Tuning a nanobody against a four-helix bundle protein

The target is a four-helix bundle protein from Flavobacteriaceae, and the sequence used here may represent a single domain of it.

Target sequence: MPQIQRSAISIPANIAEGCAKYSQKDFVRFLQISLGSAYELESHIILCEDLNFISSDSAEPIIKNIQKLQQGIASLIKYNRTNH

The binder is a 121-residue nanobody, with binding loops CDR1, CDR2 and CDR3.

Starting design: QVQLQESGGGLVQAGGSLRLSCAASGRYFSSYDAGWFRQAPGKEREFVAAIDRIGISTNYADSVKGRFTISRDNAKNTVYLQMNSLKPEDTAVYYCAAFLWIGGEPYLSYWGQGTQVTVSS

This is the structural model for those sequences.
């Protein structure tokens, strides 16, 4: 439990450090890491359904929400890859 | 869980173009990264192109870069390979593949039956 609490406290500090390093390439890299985490979460939900740990009725809305998050992150990556 | 079917192969003159399609059926195809591979007679299957599940990241083998373009339409559960400036060495059976990754390793992979592309000089 203490290690989980310390990890939760350190996440805002890491976000603040990322924001302080403003280059568009650094921001895109942060977004790509975030997209990869969302892909990994989606893969785990599909695995849980495949192994019958959760029902398809439970899995589908979770996957849809993760996909909306992925699409949002992808749109930000596309926007920030332009010269403007 | 996913079934893949390639189409669009055929015979074409060197310098010509073909567009391959990979139609998917089954659940969650939009959650899989996808790619194209090819195998010439007597050779091992080789990587051609890959695209991530939402279509923003692509990767190509050096031998096809600048000539081939991978794309996908998740609303149609379809992946495409646009092949331009074809050369005789592009002659192969082309396979569509879909991958579900966990921890950087493929947890599940599905493959199509392949479509023949023949480029004559």
């Amino acid at each position: 439990m203490p290690q989980i609490q310390r990890s939760a406290i350190s996440i805002p500090a890491n976000i603040a450090e990322g924001c302080a390093k403003y280059s568009q390439k650094d921001f895109v890299r942060f977004l790509q890491i975030s997209l990869g985490s969302a892909y990994e979460l989606e893969s785990h939900i599909i695995l849980c359904e495949d192994l019958n740990f959760i029902s398809s009725d439970s899995a589908e809305p979770i996957i849809k929400n993760i996909q909306k998050l992925q699409q949002g992150i992808a749109s930000l990556i596309k926007y920030n890859r332009t010269n403007h | 869980q996913v079934q893949l079917q390639e189409s669009g192969g055929g015979l074409v003159q060197a310098g010509g173009s073909l567009r391959l399609s990979c139609a998917a059926s089954g659940r969650y195809f939009s959650s899989y990264d996808a790619g194209w591979f090819r195998q010439a007679p007597g050779k091992e299957r080789e990587f051609v192109a890959a695209i991530d599940r939402i279509g923003i990241s692509t990767n190509y083998a050096d031998s096809v870069k600048g000539r081939f373009t991978i794309s996908r339409d998740n609303a149609k559960n379809t992946v495409y390979l646009q092949m331009n400036s074809l050369k005789p060495e592009d002659t192969a059976v082309y396979y569509c593949a879909a991958f579900l990754w966990i921890g950087g390793e493929p947890y599940l992979s599905y493959w199509g039956q392949g479509t023949q592309v023949t480029v004559s000089s």

The site lay along the target's helices and mixed acidic residues (E40, E42, E49, D50, E60), greasy or aromatic ones (L35, Y39, I46, L47, I63) and neutral polar ones (S43, Q67, Q70). No measurements enter this account; every structure and every effect on binding is a prediction. Numbering is sequential along each chain and follows no antibody scheme. Each step modified the best design so far. Substituted residues always belong to the binder, and the partners they touch belong to the target.

The first step combined R27F, Y28E, I54F and Y107L. In CDR1, R27 had formed salt bridges with target E49 and E60, while Y28 lay against I46 and I63 and hydrogen-bonded to E49. I54 in CDR2 touched L35, Y39 and Q70, and Y107 in CDR3 touched L47 and D50. Relative to the starting design, the predicted interaction was far weaker. The variant could not be placed reliably on the target. Removing a positive charge and adding a negative one beside an acidic patch was a plausible cause, though no substitution was tested alone.

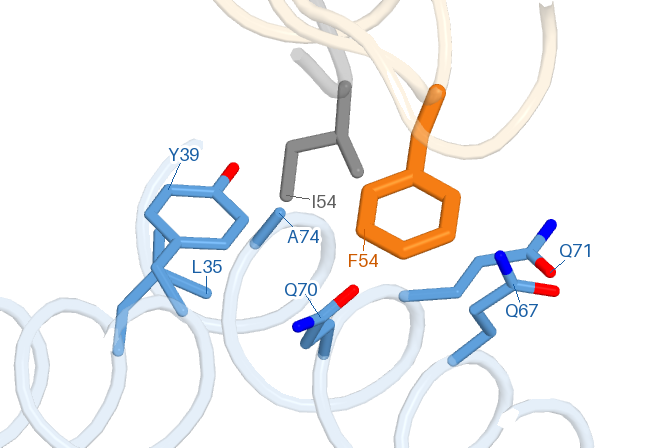
Binder I54F among target L35, Y39, Q70 and A74, with the old side chain gray, the new one orange and target residues blue, as in all close-ups. Dashes in these pictures mark polar contacts in a single prediction; a bond that most other predictions lack is treated as absent in the text.

Step 2 paired Y28R with I56V in CDR2. Y28 had sat against target I46, E49 and I63, and I56 against L35 and A74. The pair strengthened predicted binding and was carried forward. R28 kept I46 and I63 while forming salt bridges with E49 and E60, and V56 only grazed A74. Arginine probably suited this spot because its long stem can cover greasy residues while its charged tip reaches the acids.

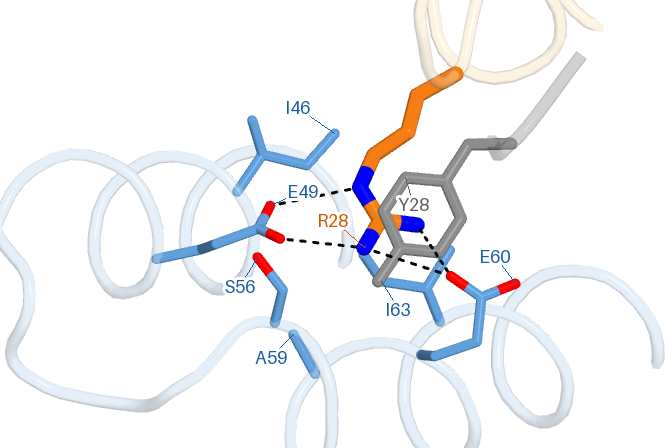
Y28R beside target I46, E49, E60 and I63.

Step 3 made S31N, R53L, L100M and G103N. S31 in CDR1 had hydrogen-bonded to target E42 and Q67. R53 in CDR2 had lain against Y39, bonded to its backbone and paired with E42. In CDR3, L100 touched S43 and I46, and the G103 backbone bonded to E40. Predicted binding was severely impaired, and no trustworthy complex emerged. Leucine cannot supply arginine's polar bonds, which made R53L one suspect.

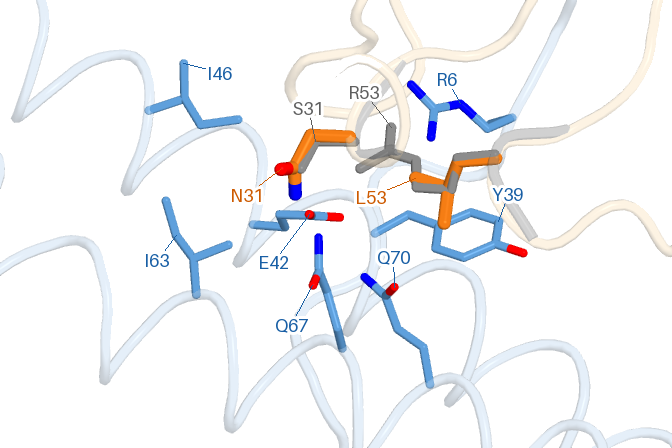
S31N and R53L laid onto the earlier design's pose, near target Y39, E42 and Q67.

Step 4 tested G103H alone, where glycine had bonded to target E40 through its backbone. The predicted interaction was neither stronger nor weaker, and glycine stayed. H103 made the same bond, presumably because a backbone contact asks little of the side chain.

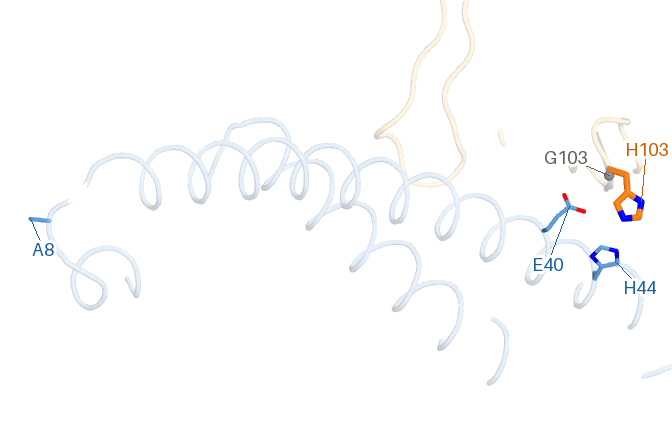
G103H near target A8, E40 and H44.

Step 5 brought R53Y together with L100F, I102Q and L108Y in CDR3. R53 had engaged target Y39 and E42, L100 had covered S43 and I46, I102 had rested on S43 and L47, and L108 had brushed D50. The set greatly weakened predicted binding, leaving the binder's placement uncertain. Losing the E42 salt bridge or crowding the helix with rings could each have contributed.

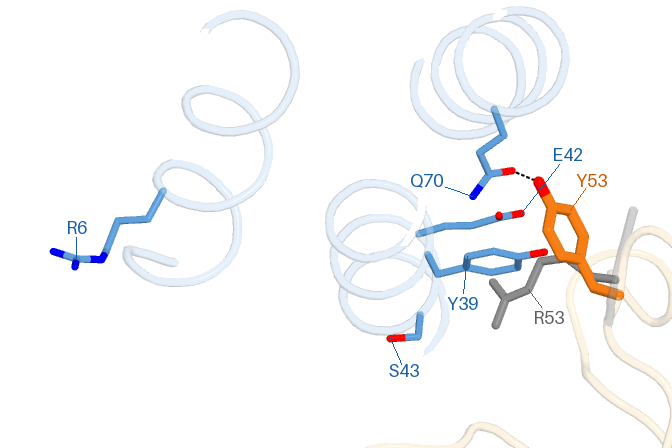
R53Y near target Y39, E42 and S43.

Step 6 tried I102L and G103L, at residues that had met target S43 and L47, and E40, respectively. Predicted binding was essentially unchanged, so neither was kept. L102 traded L47 for H44, apparently an even exchange, and L103 preserved the backbone bond to E40, as histidine had.

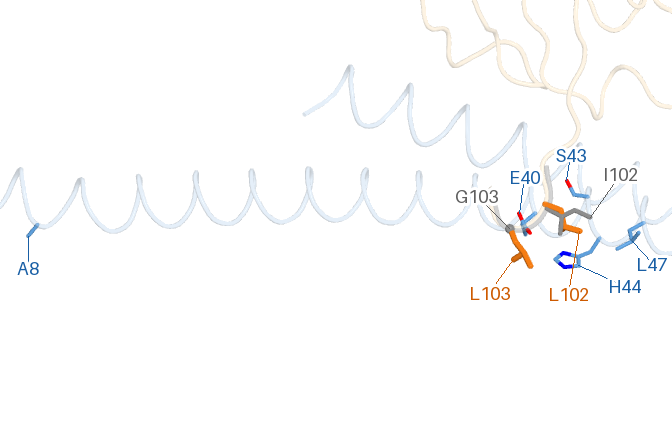
I102L and G103L beside target E40, S43, H44 and L47.

Step 7 introduced R28N, D33R, I54V and L100Y. R28 had bridged target E49 and E60, while D33 in CDR1 had no lasting partner. I54 had touched L35, Y39 and Q70, and L100 had touched S43 and I46. Against the best design so far, the predicted interaction was much weaker, with no dependable binding arrangement. Short, neutral asparagine could not replace the salt bridges of R28, but the other substitutions may have shared the blame.

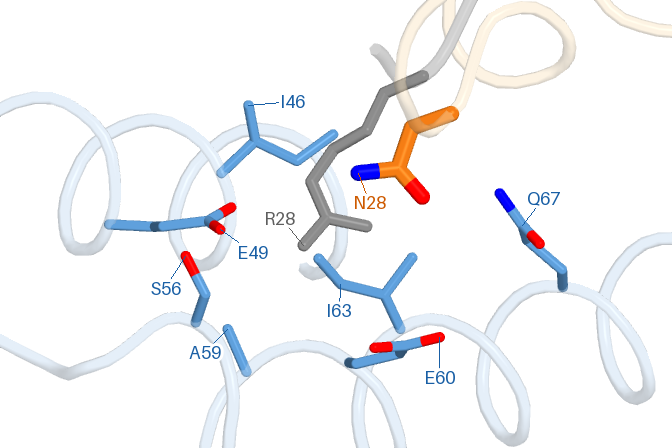
R28N near target I46, E49, E60 and I63.

Step 8 paired R28K with G104A in CDR3. R28 had spanned target I46, I63, E49 and E60, whereas G104 had only skimmed E40. The pair sharply weakened predicted binding. Neither new residue held a contact, although binder R27 picked up D50 and binder R53 picked up S43. Positive charge alone seemed insufficient at 28, perhaps because lysine lacks arginine's broad hydrogen-bonding tip, though G104A could also have mattered.

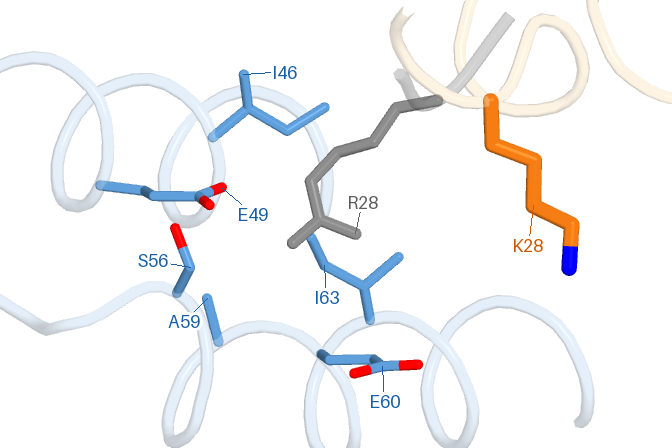
R28K near target I46, E49, E60 and I63.

Step 9 made I54S, F99T, W101V and Y107R. I54 had touched target L35, Y39 and Q70. In CDR3, F99 had no regular partner, the W101 backbone bonded to S43, and Y107 met L47 and D50. Predicted binding was about the same, and the set was dropped. S54 and T99 stood clear of the target, V101 grazed S43, and R107 kept only L47. Binder S30 and S31 lost Q67, while R27 regained E60 and Y32 reached I46. Gains in CDR1 may have offset the losses.

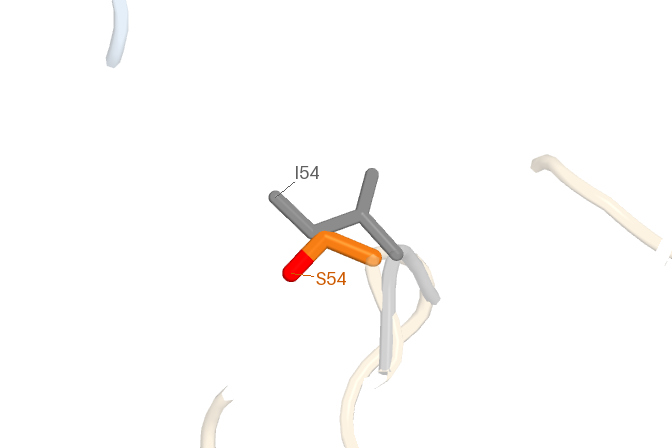
I54S with the old binder laid onto the new pose, and no target residue close enough to be drawn.

Step 10 combined R53K and G104N. R53 had held target Y39 and E42, and G104 had lightly met E40. The predicted interaction was weaker than in the best design so far. K53 kept the salt bridge and still lay against Y39, but lost the bond to its backbone. The binder shifted, N104 bonded to R6 and S7, and binder I54 and I102 lost L35 and S43, respectively. Lysine appeared to do only part of arginine's job, although the shift complicated that reading.

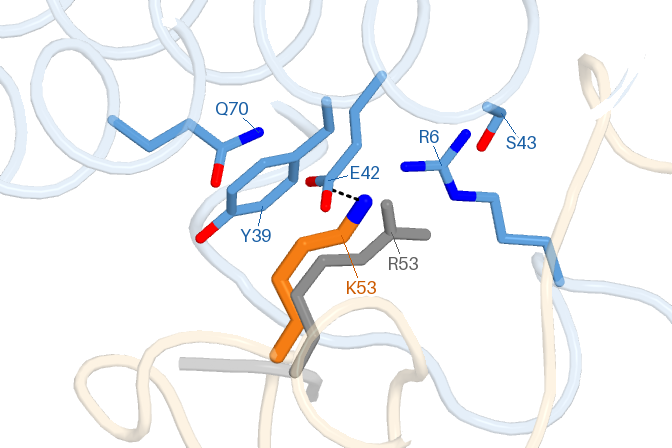
R53K near target Y39, E42 and S43.

Step 11 tried L100Q and G104E, where leucine had covered target S43 and I46 and glycine had skirted E40. The pair left predicted binding about as it was and was set aside. Q100 kept both partners and added a hydrogen bond to S43. E104 bonded to R6 and S7, while binder R28 lost I46. Since similar contacts at 104 came without a net penalty here, R53K looked the likelier culprit in step 10.

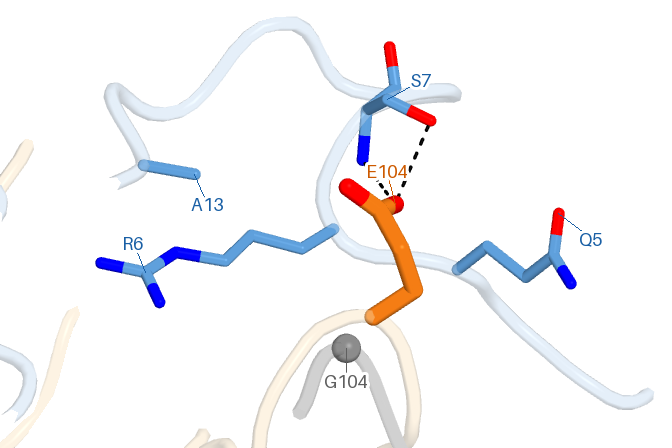
G104E beside target Q5, R6 and S7.

Step 12 paired W101V with L108R. W101 had bonded to target S43 through its backbone, and L108 had made only marginal contact with D50. Predicted binding improved, and both were kept. R108 formed a salt bridge with D50, V101 lightly touched E40 and S43, and binder R27 regained E60. Giving an acid a charged partner was the likeliest explanation, though neither substitution was isolated.

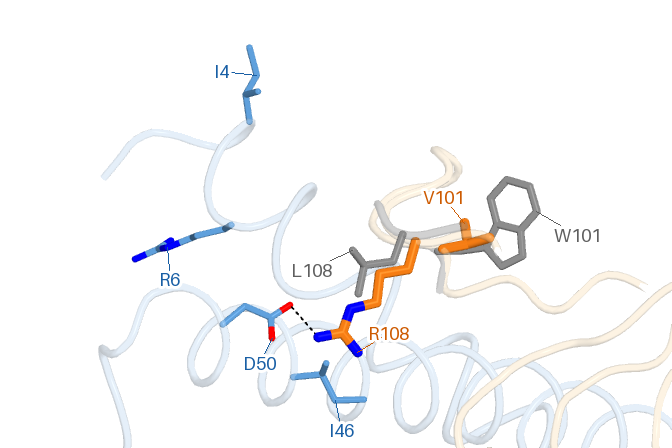
W101V and L108R with target I4, R6, I46 and D50.

Step 13 tested I54Q alone. By then, I54 rested against target Y39, Q70 and Q71. The substitution made the predicted interaction stronger and was carried forward. Q54 kept those neighbors and added hydrogen bonds to Q70 and, through a backbone contact, Y39. Binder V56 also gained a backbone bond with R81. Glutamine probably fitted because it could occupy the space while answering the polar groups around it.

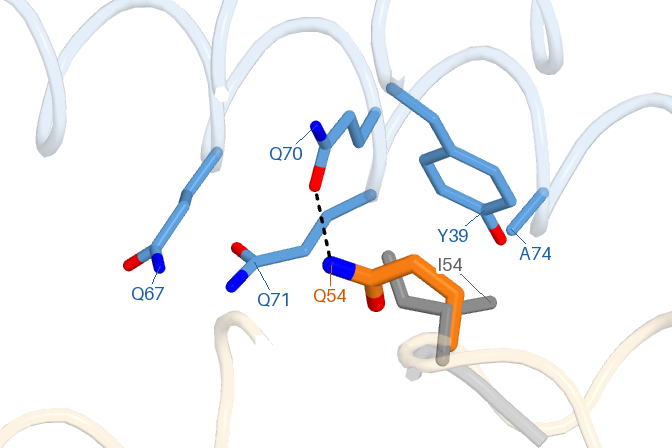
I54Q among target Y39, Q67, Q70 and Q71.

Step 14 made the single substitution D52N in CDR2, where aspartate had lain against target Y39 and hydrogen-bonded to it. This greatly weakened predicted binding. N52 scarcely reached Y39, and neighboring Q54 lost its bond to Q70, its contact with Q71 and its backbone bond with Y39, though it bonded to Y39 in another way. The charged carboxylate was probably a better acceptor for the tyrosine hydroxyl and may have held the loop in register.

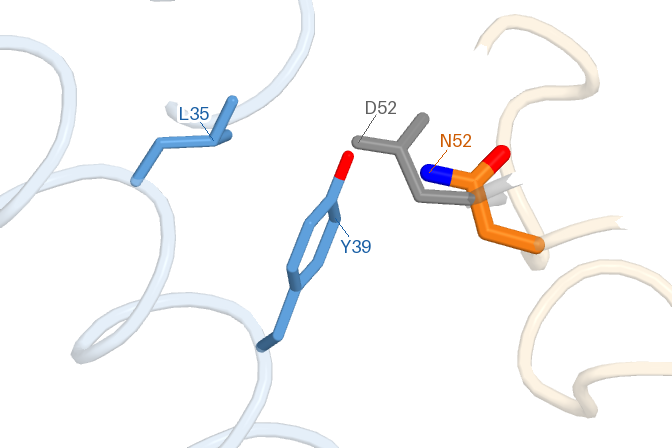
D52N beside target L35 and Y39.

Step 15 combined R28I and S31R. R28 had bridged target E49 and E60 and touched I63, and S31 had bonded to E42 and Q67. Predicted binding was impaired. I28 made no lasting contact, and R31 lay against E42, I46 and I63 without forming a salt bridge. Binder R27 lost E60, and I102 lost S43 and H44. An arginine at 31 apparently could not stand in for the one at 28.

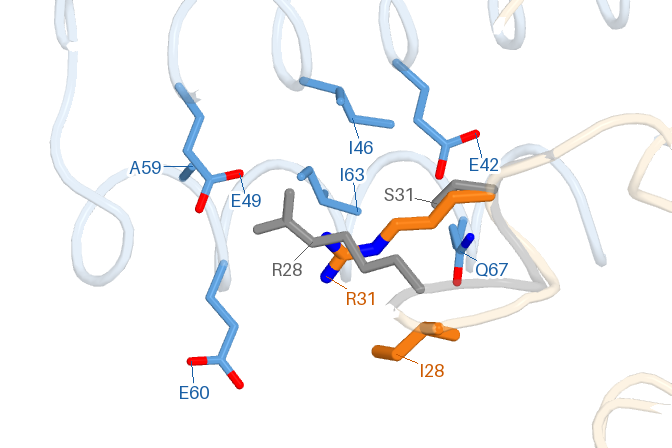
S31R and R28I near target E42, I46, E49, E60 and I63.

Step 16 made S30Y, I102H, E105R and Y107V. S30 in CDR1 had bonded to target Q67, I102 had covered S43, H44 and L47, E105 in CDR3 had been unengaged, and Y107 had met L47 and D50. The predicted interaction was stronger, and all four were kept. Y30 lay against Q67 with a backbone bond, and H102 retained the old partners while adding a hydrogen bond to E40. V107 kept only L47. R105 touched nothing consistently, though its charge may have suited the acidic surface. The credit could not be divided among them.

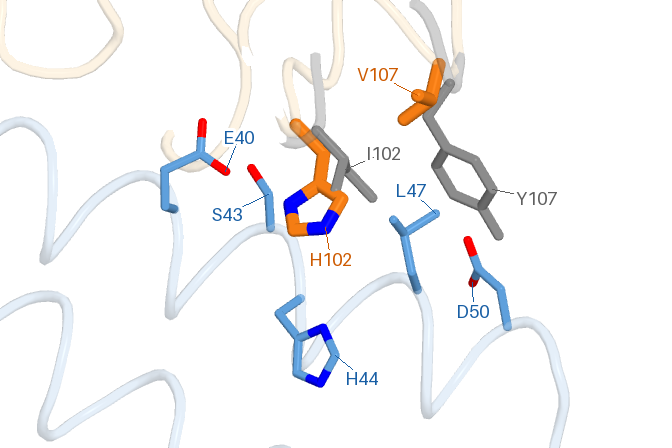
I102H and Y107V along target E40, S43, H44, L47 and D50.

Step 17 introduced R28A, S31D, R53M and G103D. R28 had paired with target E49 and E60, S31 with E42, R53 with Y39, E42 and S43, and the G103 backbone with E40. The set drastically weakened predicted binding, and no credible complex was obtained. Removing two arginines and adding two aspartates probably turned attraction to the target's acids into repulsion.

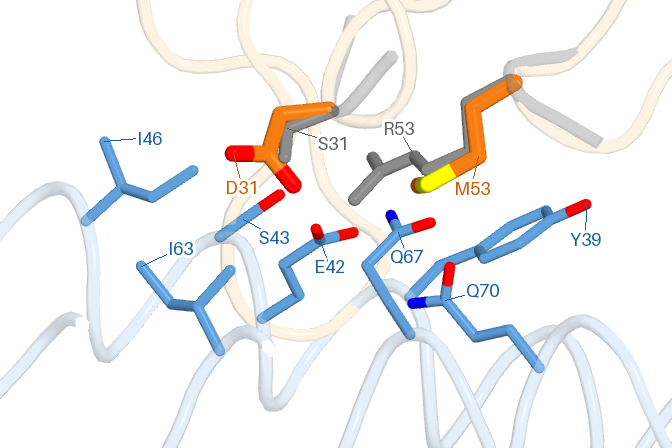
R53M and S31D laid onto the earlier design's pose, near target Y39, E42 and S43.

The best design overall came from step 16 and carried Y28R, S30Y, I54Q, I56V, W101V, I102H, E105R, Y107V and L108R. It was predicted to bind far better than the start, with a confidently modelled interface.

Final design: QVQLQESGGGLVQAGGSLRLSCAASGRRFYSYDAGWFRQAPGKEREFVAAIDRQGVSTNYADSVKGRFTISRDNAKNTVYLQMNSLKPEDTAVYYCAAFLVHGGRPVRSYWGQGTQVTVSS

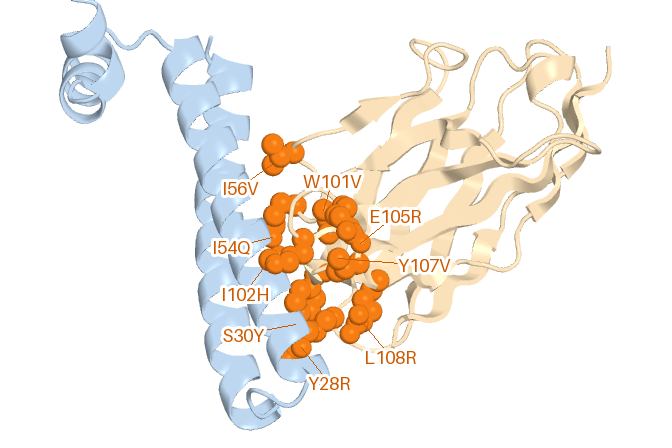
The final complex, with the target pale blue, the binder pale orange and side chains that differ from the start as orange spheres.

The predictions favor a binder that meets this target's acids with arginine: at binder positions 27 and 28 for target E49 and E60, at 53 for E42, and at 108 for D50. Around target Y39 and Q70 they favor aspartate at 52 and glutamine at 54, the preferences best supported by single substitutions. Along target S43, I46 and L47 they favor moderately sized side chains, such as leucine at 100 and valine at 107, with histidine at 102 also reaching E40. Near target Q67 and E42, the best model used tyrosine at 30 and serine at 31. Position 103 bonded through its backbone and tolerated larger residues without predicted gain.

The predictions argue against negative charge in CDR1 near the acids and against replacing R28 or R53, although that evidence came from combined substitutions. Seemingly conservative swaps deserve particular caution, since asparagine at 52 and the variants with lysine at 28 or 53 all lost predicted binding.